# Editing a minibinder against the lipoprotein Blc

A tryptophan, flanked by phenylalanines and arginines, marks the binding site on Blc, an outer membrane lipoprotein from Paraburkholderia. The starting binder is a helical protein of 86 residues. All structures and binding outcomes here are computed, not measured.

Target sequence: MELDQYLGRWYELARYDNRFERGCEGVTAEYSRRDDGYIGVKNTCRVGSPDGAARESLGRAKVVPDSGGAKLKVSFWGPFFVGDYWVLDHADDYSWSIVGEPSGRFLWILTRVARPSDSLTETLYKRVAALGYDTSLLRRTAQPG

Starting binder: MVTDEDRWYLAQPLILLEEYMREILSPESRRKLDRLIDQLEGDTPFEEVFEEAKKVLEELMARFRGTESEEFARRVLEYAEEIRNQ

Each round edits the current lead, initially the starting binder, and is judged against it. Edited positions always belong to the binder.

## Round 1: E5Q

With E5Q, predicted binding stays about level, and the edit is not kept. In helix 1, E5 has no steady target contact, whereas glutamine hydrogen-bonds to the backbone of target E56. The added bond brings no evident benefit.

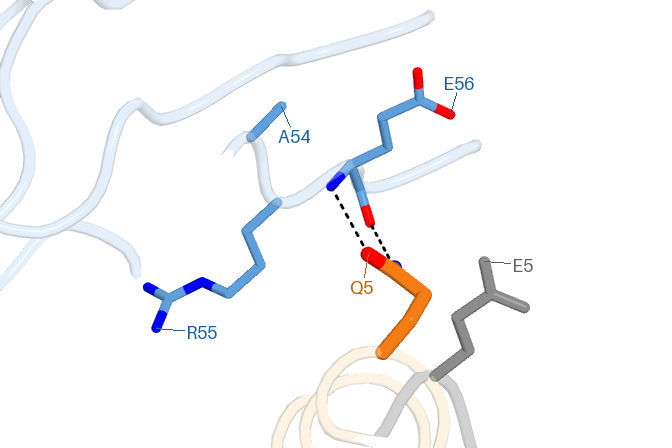
E5Q beside target A54, R55 and E56, with the old side chain gray, the new one orange and target residues blue. Only one of the repeated predictions is pictured each time, with dashes for its possible hydrogen bonds; the text counts only contacts that most of the models share.

## Round 2: I15F and R75P

I15F with R75P is expected to weaken the complex greatly. Phenylalanine in helix 1 keeps isoleucine's contacts with target R19 and F20 and adds F106. In helix 4, proline loses most of arginine's packing against target W77 and F80. Proline may also disrupt the helix, although the two effects cannot be separated.

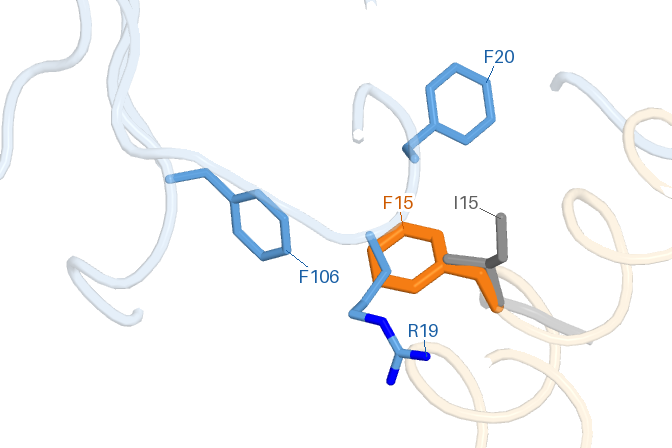
I15F with target R19, F20 and F106.

## Round 3: Y9R

Bearing Y9R, the binder has roughly unchanged predicted affinity, so the lead stays. Tyrosine in helix 1 rests against target W77 and makes a backbone hydrogen bond with it. Arginine bonds instead to the backbone of target E56, while binder E5 gains a salt bridge to target R55. The exchange appears about even.

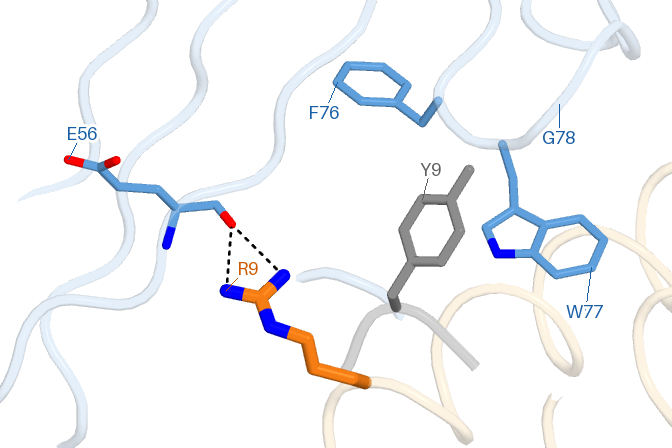
Y9R with target E56, F76, W77 and G78.

## Round 4: V76L

For V76L, the prediction is stronger binding, and the edit is carried forward. Both side chains pack against target W77 from helix 4, but leucine reaches farther and favors helices more, which may improve the fit. Helix 1 also adjusts in the new lead: binder E5 lies against target R55, binder Y9 bonds to the target's E56 backbone, and binder Q12 both touches target F20 and bonds to its backbone.

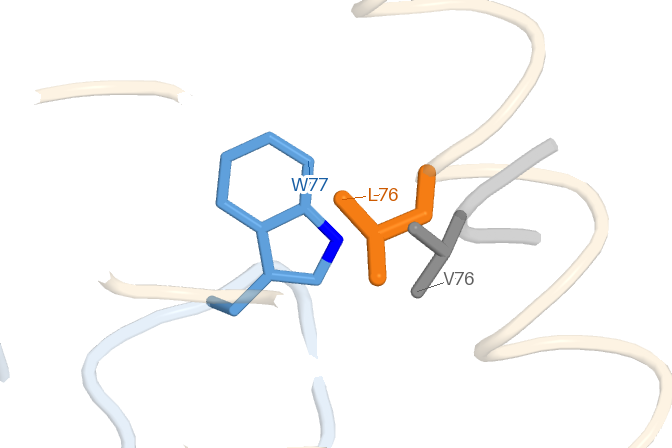
V76L with target W77.

## Round 5: P13G

If P13G is made, predicted binding goes down. The proline ring in helix 1 sits against target W77, which glycine hardly reaches. Binder Y9 returns to that tryptophan, and the E5 contact and Q12 backbone bond disappear. Lost nonpolar surface and added flexibility are plausible causes.

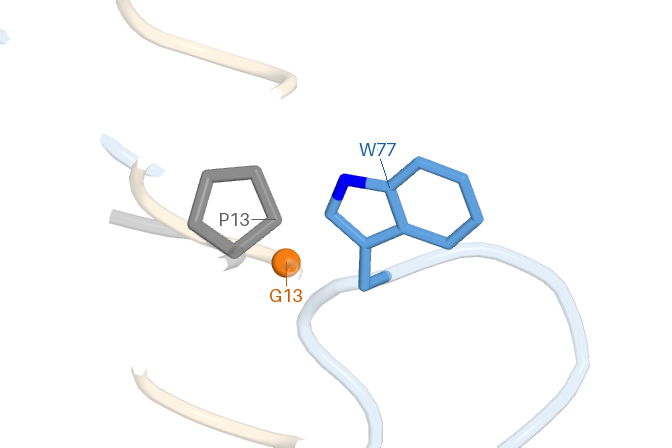
P13G with target W77.

## Round 6: Q12Y

Q12Y is expected to weaken the complex substantially. Tyrosine in helix 1 contacts target F20, S57 and F76 but gives up glutamine's hydrogen bond to the F20 backbone. Binder E5 and Y9 also lose their contacts. A compact amide seems to suit this spot better than a bulky ring.

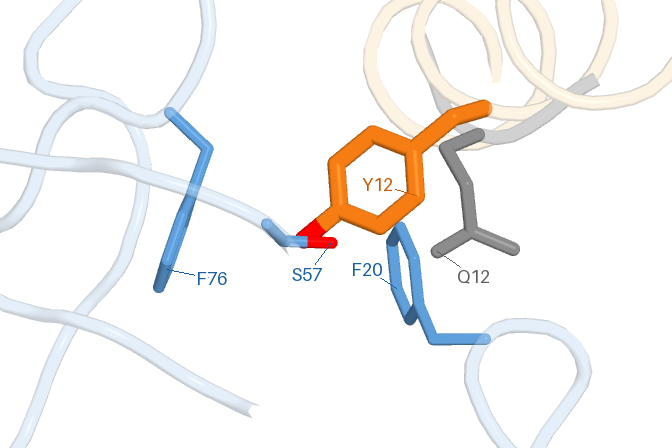
Q12Y with target F20, S57 and F76.

## Round 7: E19Q

Carrying E19Q, the binder is predicted to bind far less strongly. This helix 1 position still packs against target F106, but its salt bridge to target R105 becomes a hydrogen bond, and binder L16 and R22 lose some packing. Because the two side chains are similar in shape, the negative charge is probably what matters.

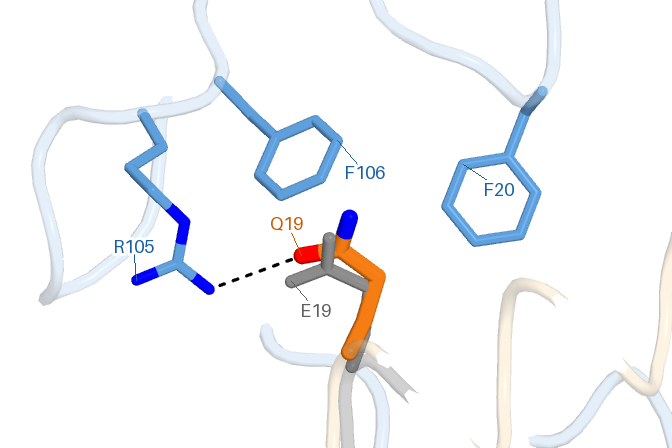
E19Q with target F20, R105 and F106.

## Round 8: W8L and R75K

The prediction for W8L with R75K is much weaker binding. Tryptophan in helix 1 lies against target R55, which leucine only grazes. Lysine at 75 keeps target F80 and exchanges P79 for W77. Losing an aromatic face against arginine could explain the decline, though neither edit is tested alone.

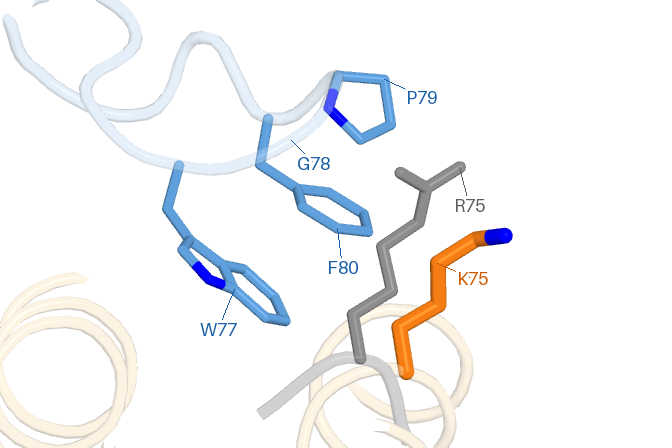
R75K with target W77, G78, P79 and F80.

## Round 9: D4Y

With D4Y, predicted binding falls sharply. Near the start of helix 1, aspartate and tyrosine alike only brush target R55, so direct contacts explain little. Nearby, binder E5 and Y9 lose their contacts and binder Q12 changes hydrogen-bond partners, suggesting that the helix settles differently.

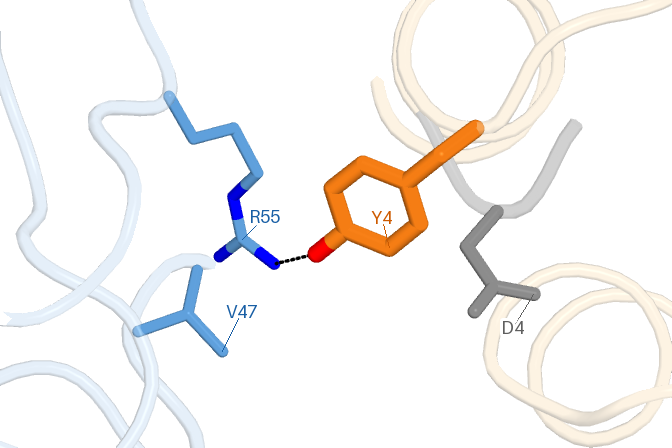
D4Y with target V47 and R55.

## Round 10: Y9M and E19R

Y9M with E19R is expected to leave the complex much weaker. Methionine loses tyrosine's bond to the backbone of target E56. Arginine at 19 still touches target F106 but replaces the salt bridge partner of target R105 with a like charge. This fits round 7, although Y9M may contribute.

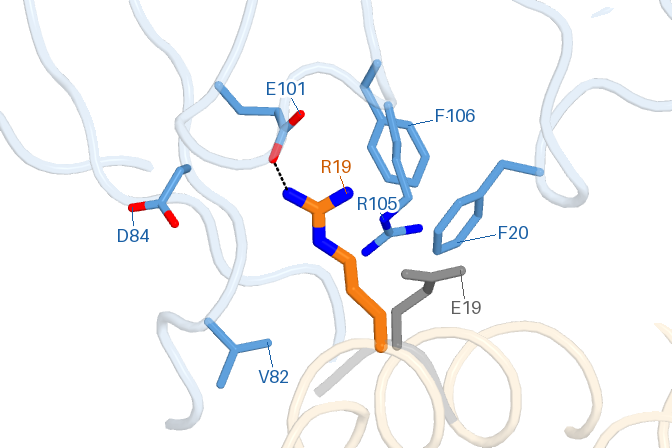
E19R with target F20, V82, D84, E101, R105 and F106.

## Round 11: Y9L and I37A

Bearing Y9L and I37A, the binder has lower predicted affinity. Leucine, lacking a polar group, drops tyrosine's bond to target E56. In helix 2, alanine barely reaches target R19, against which isoleucine packs. Binder Q12 also lets go of target F20. Either edit could be responsible.

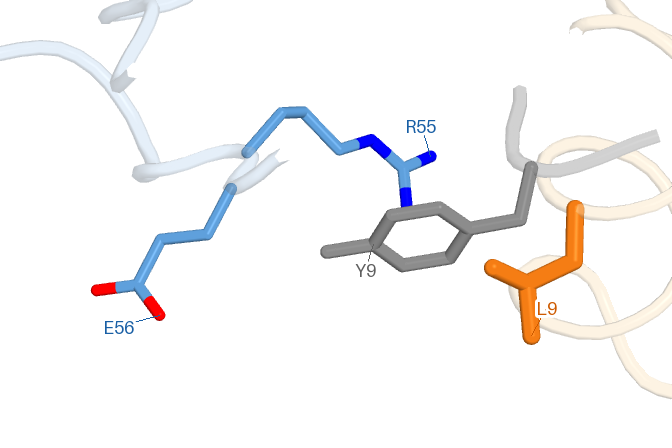
Y9L with target R55 and E56.

## Round 12: E19S and E68N

For E19S with E68N, the prediction is a large loss of binding. Serine has a backbone hydrogen bond with target R105 but loses the salt bridge and the packing on target F106. In helix 4, asparagine largely gives up glutamate's contact with target F80. The missing charge at 19 is a likely contributor.

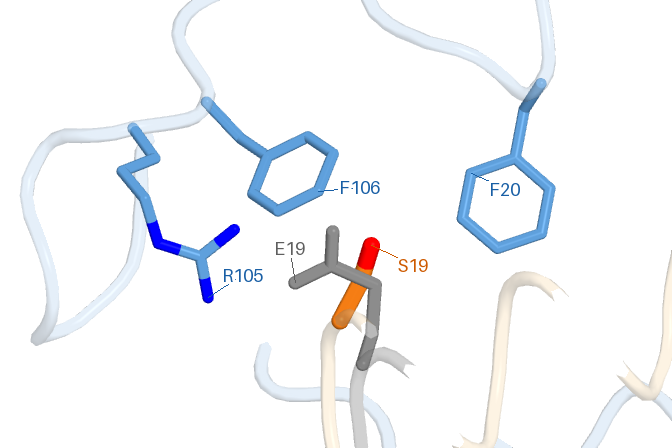
E19S with target F20, R105 and F106.

## Round 13: L16N and I37V

If L16N and I37V are made together, predicted binding barely moves, and neither is kept. Asparagine in helix 1 retains leucine's contact with target F20 but loses V82. Valine, like isoleucine, packs against target R19. Both positions seem to tolerate some change, unless the effects offset each other.

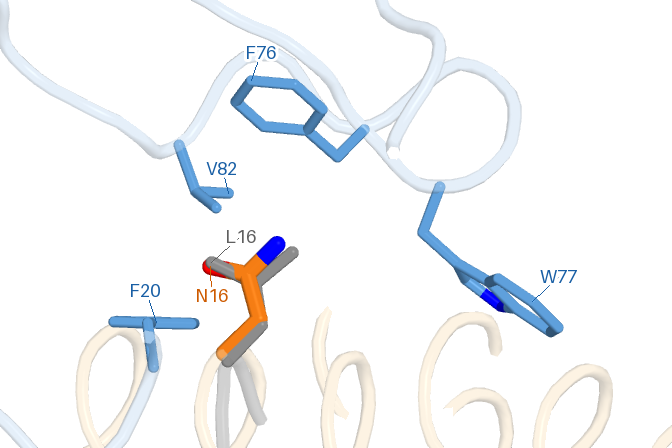
L16N with target F20, F76, W77 and V82.

## Round 14: W8E

W8E is expected to weaken the complex markedly. Glutamate forms a salt bridge with target R55 in place of tryptophan's packing, while binder E5 loses its contact and Y9 and Q12 their bonds to the target backbone. As round 8 also suggests, the broad ring may hold this end of helix 1 in place.

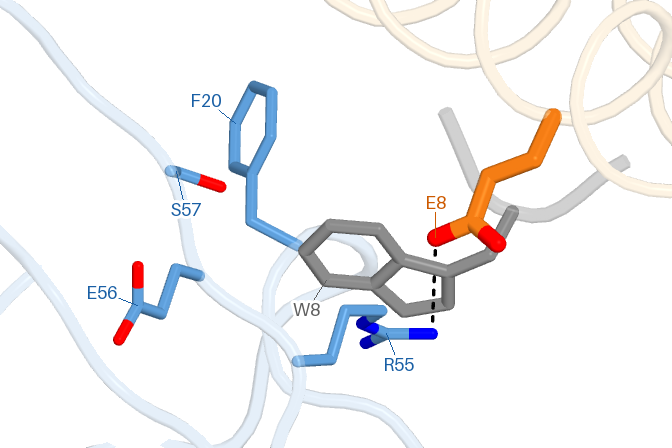
W8E with target F20, R55, E56 and S57.

## Round 15: D34L and R75M

Carrying D34L and R75M, the binder is predicted to bind more strongly and becomes the current lead. In helix 2, leucine gives up aspartate's salt bridge and scarcely meets target R19. Methionine keeps arginine's contacts with target P79 and F80. An uncharged chain may suit that nonpolar loop better, but neither edit can be credited alone.

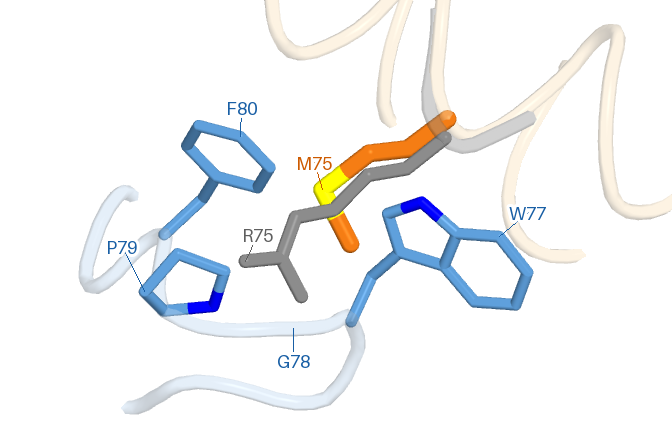
R75M with target W77, G78, P79 and F80.

## Round 16: E5A and Q12K

The prediction for E5A with Q12K is far weaker binding. Alanine loses glutamate's contact with target R55. Lysine still touches target F20, but its hydrogen bond goes to the backbone of target F76 instead. The result is consistent with the preference for glutamine in round 6, though E5A may share the blame.

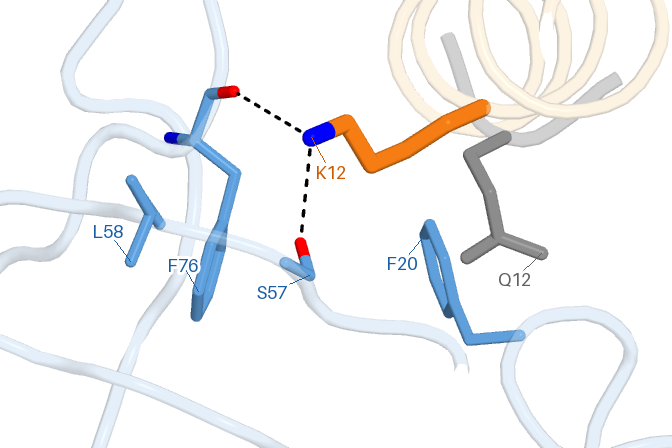
Q12K with target F20, S57, L58 and F76.

## Round 17: E5Q and Y20F

With E5Q and Y20F, predicted binding drops steeply. Glutamine trades packing on target R55 for a bond to the E56 backbone, and binder Y9 and Q12 lose their bonds to the target backbone. Binder position 20, in helix 1, contacts target V82 with either ring. E5Q is neutral in round 1, which hints at the lost hydroxyl, but the lead has changed since then and the cause remains uncertain.

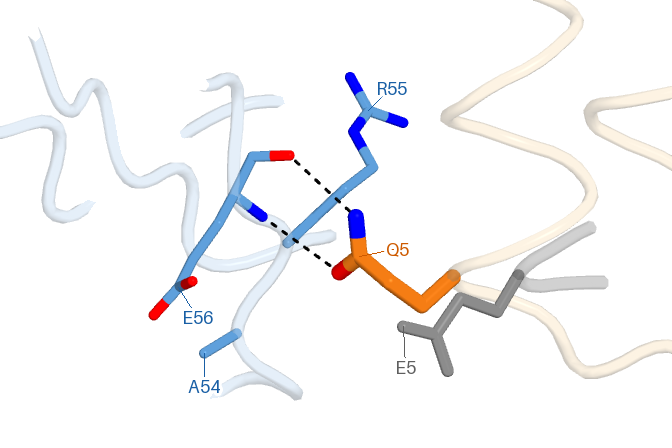
E5Q with target A54, R55 and E56.

## The best design

The best design carries D34L, R75M and V76L. Its predicted binding is far stronger than the starting binder's, and its interface is modelled with confidence.

Final binder: MVTDEDRWYLAQPLILLEEYMREILSPESRRKLLRLIDQLEGDTPFEEVFEEAKKVLEELMARFRGTESEEFARMLLEYAEEIRNQ

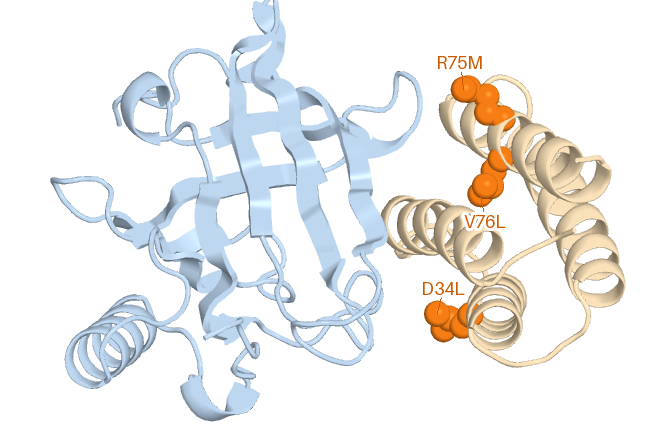
The final complex, with the target pale blue, the binder pale orange and side chains that differ from the start as orange spheres.

## What the predictions favor

Around target W77, P79 and F80, the predictions favor nonpolar packing: leucine at binder position 76, proline at 13 and, as part of a paired edit, methionine at 75. Binder F72 and Y79 complete this patch, though neither is varied.

The target's arginines call for different partners. R105 favors a negative charge at binder position 19, whereas R55 favors tryptophan at 8 over a salt bridge. Binder D38 and E41 pair with target R19 and R22, and the salt bridge from 34 appears dispensable. Beside target F20, binder position 12 does best as glutamine, which bonds to the backbone.

Changes to avoid are removing the charge at 19, replacing the rings at 8 or 13, placing tyrosine at 4 or 12 and, probably, putting proline at 75. An added contact is not enough by itself to improve predicted binding.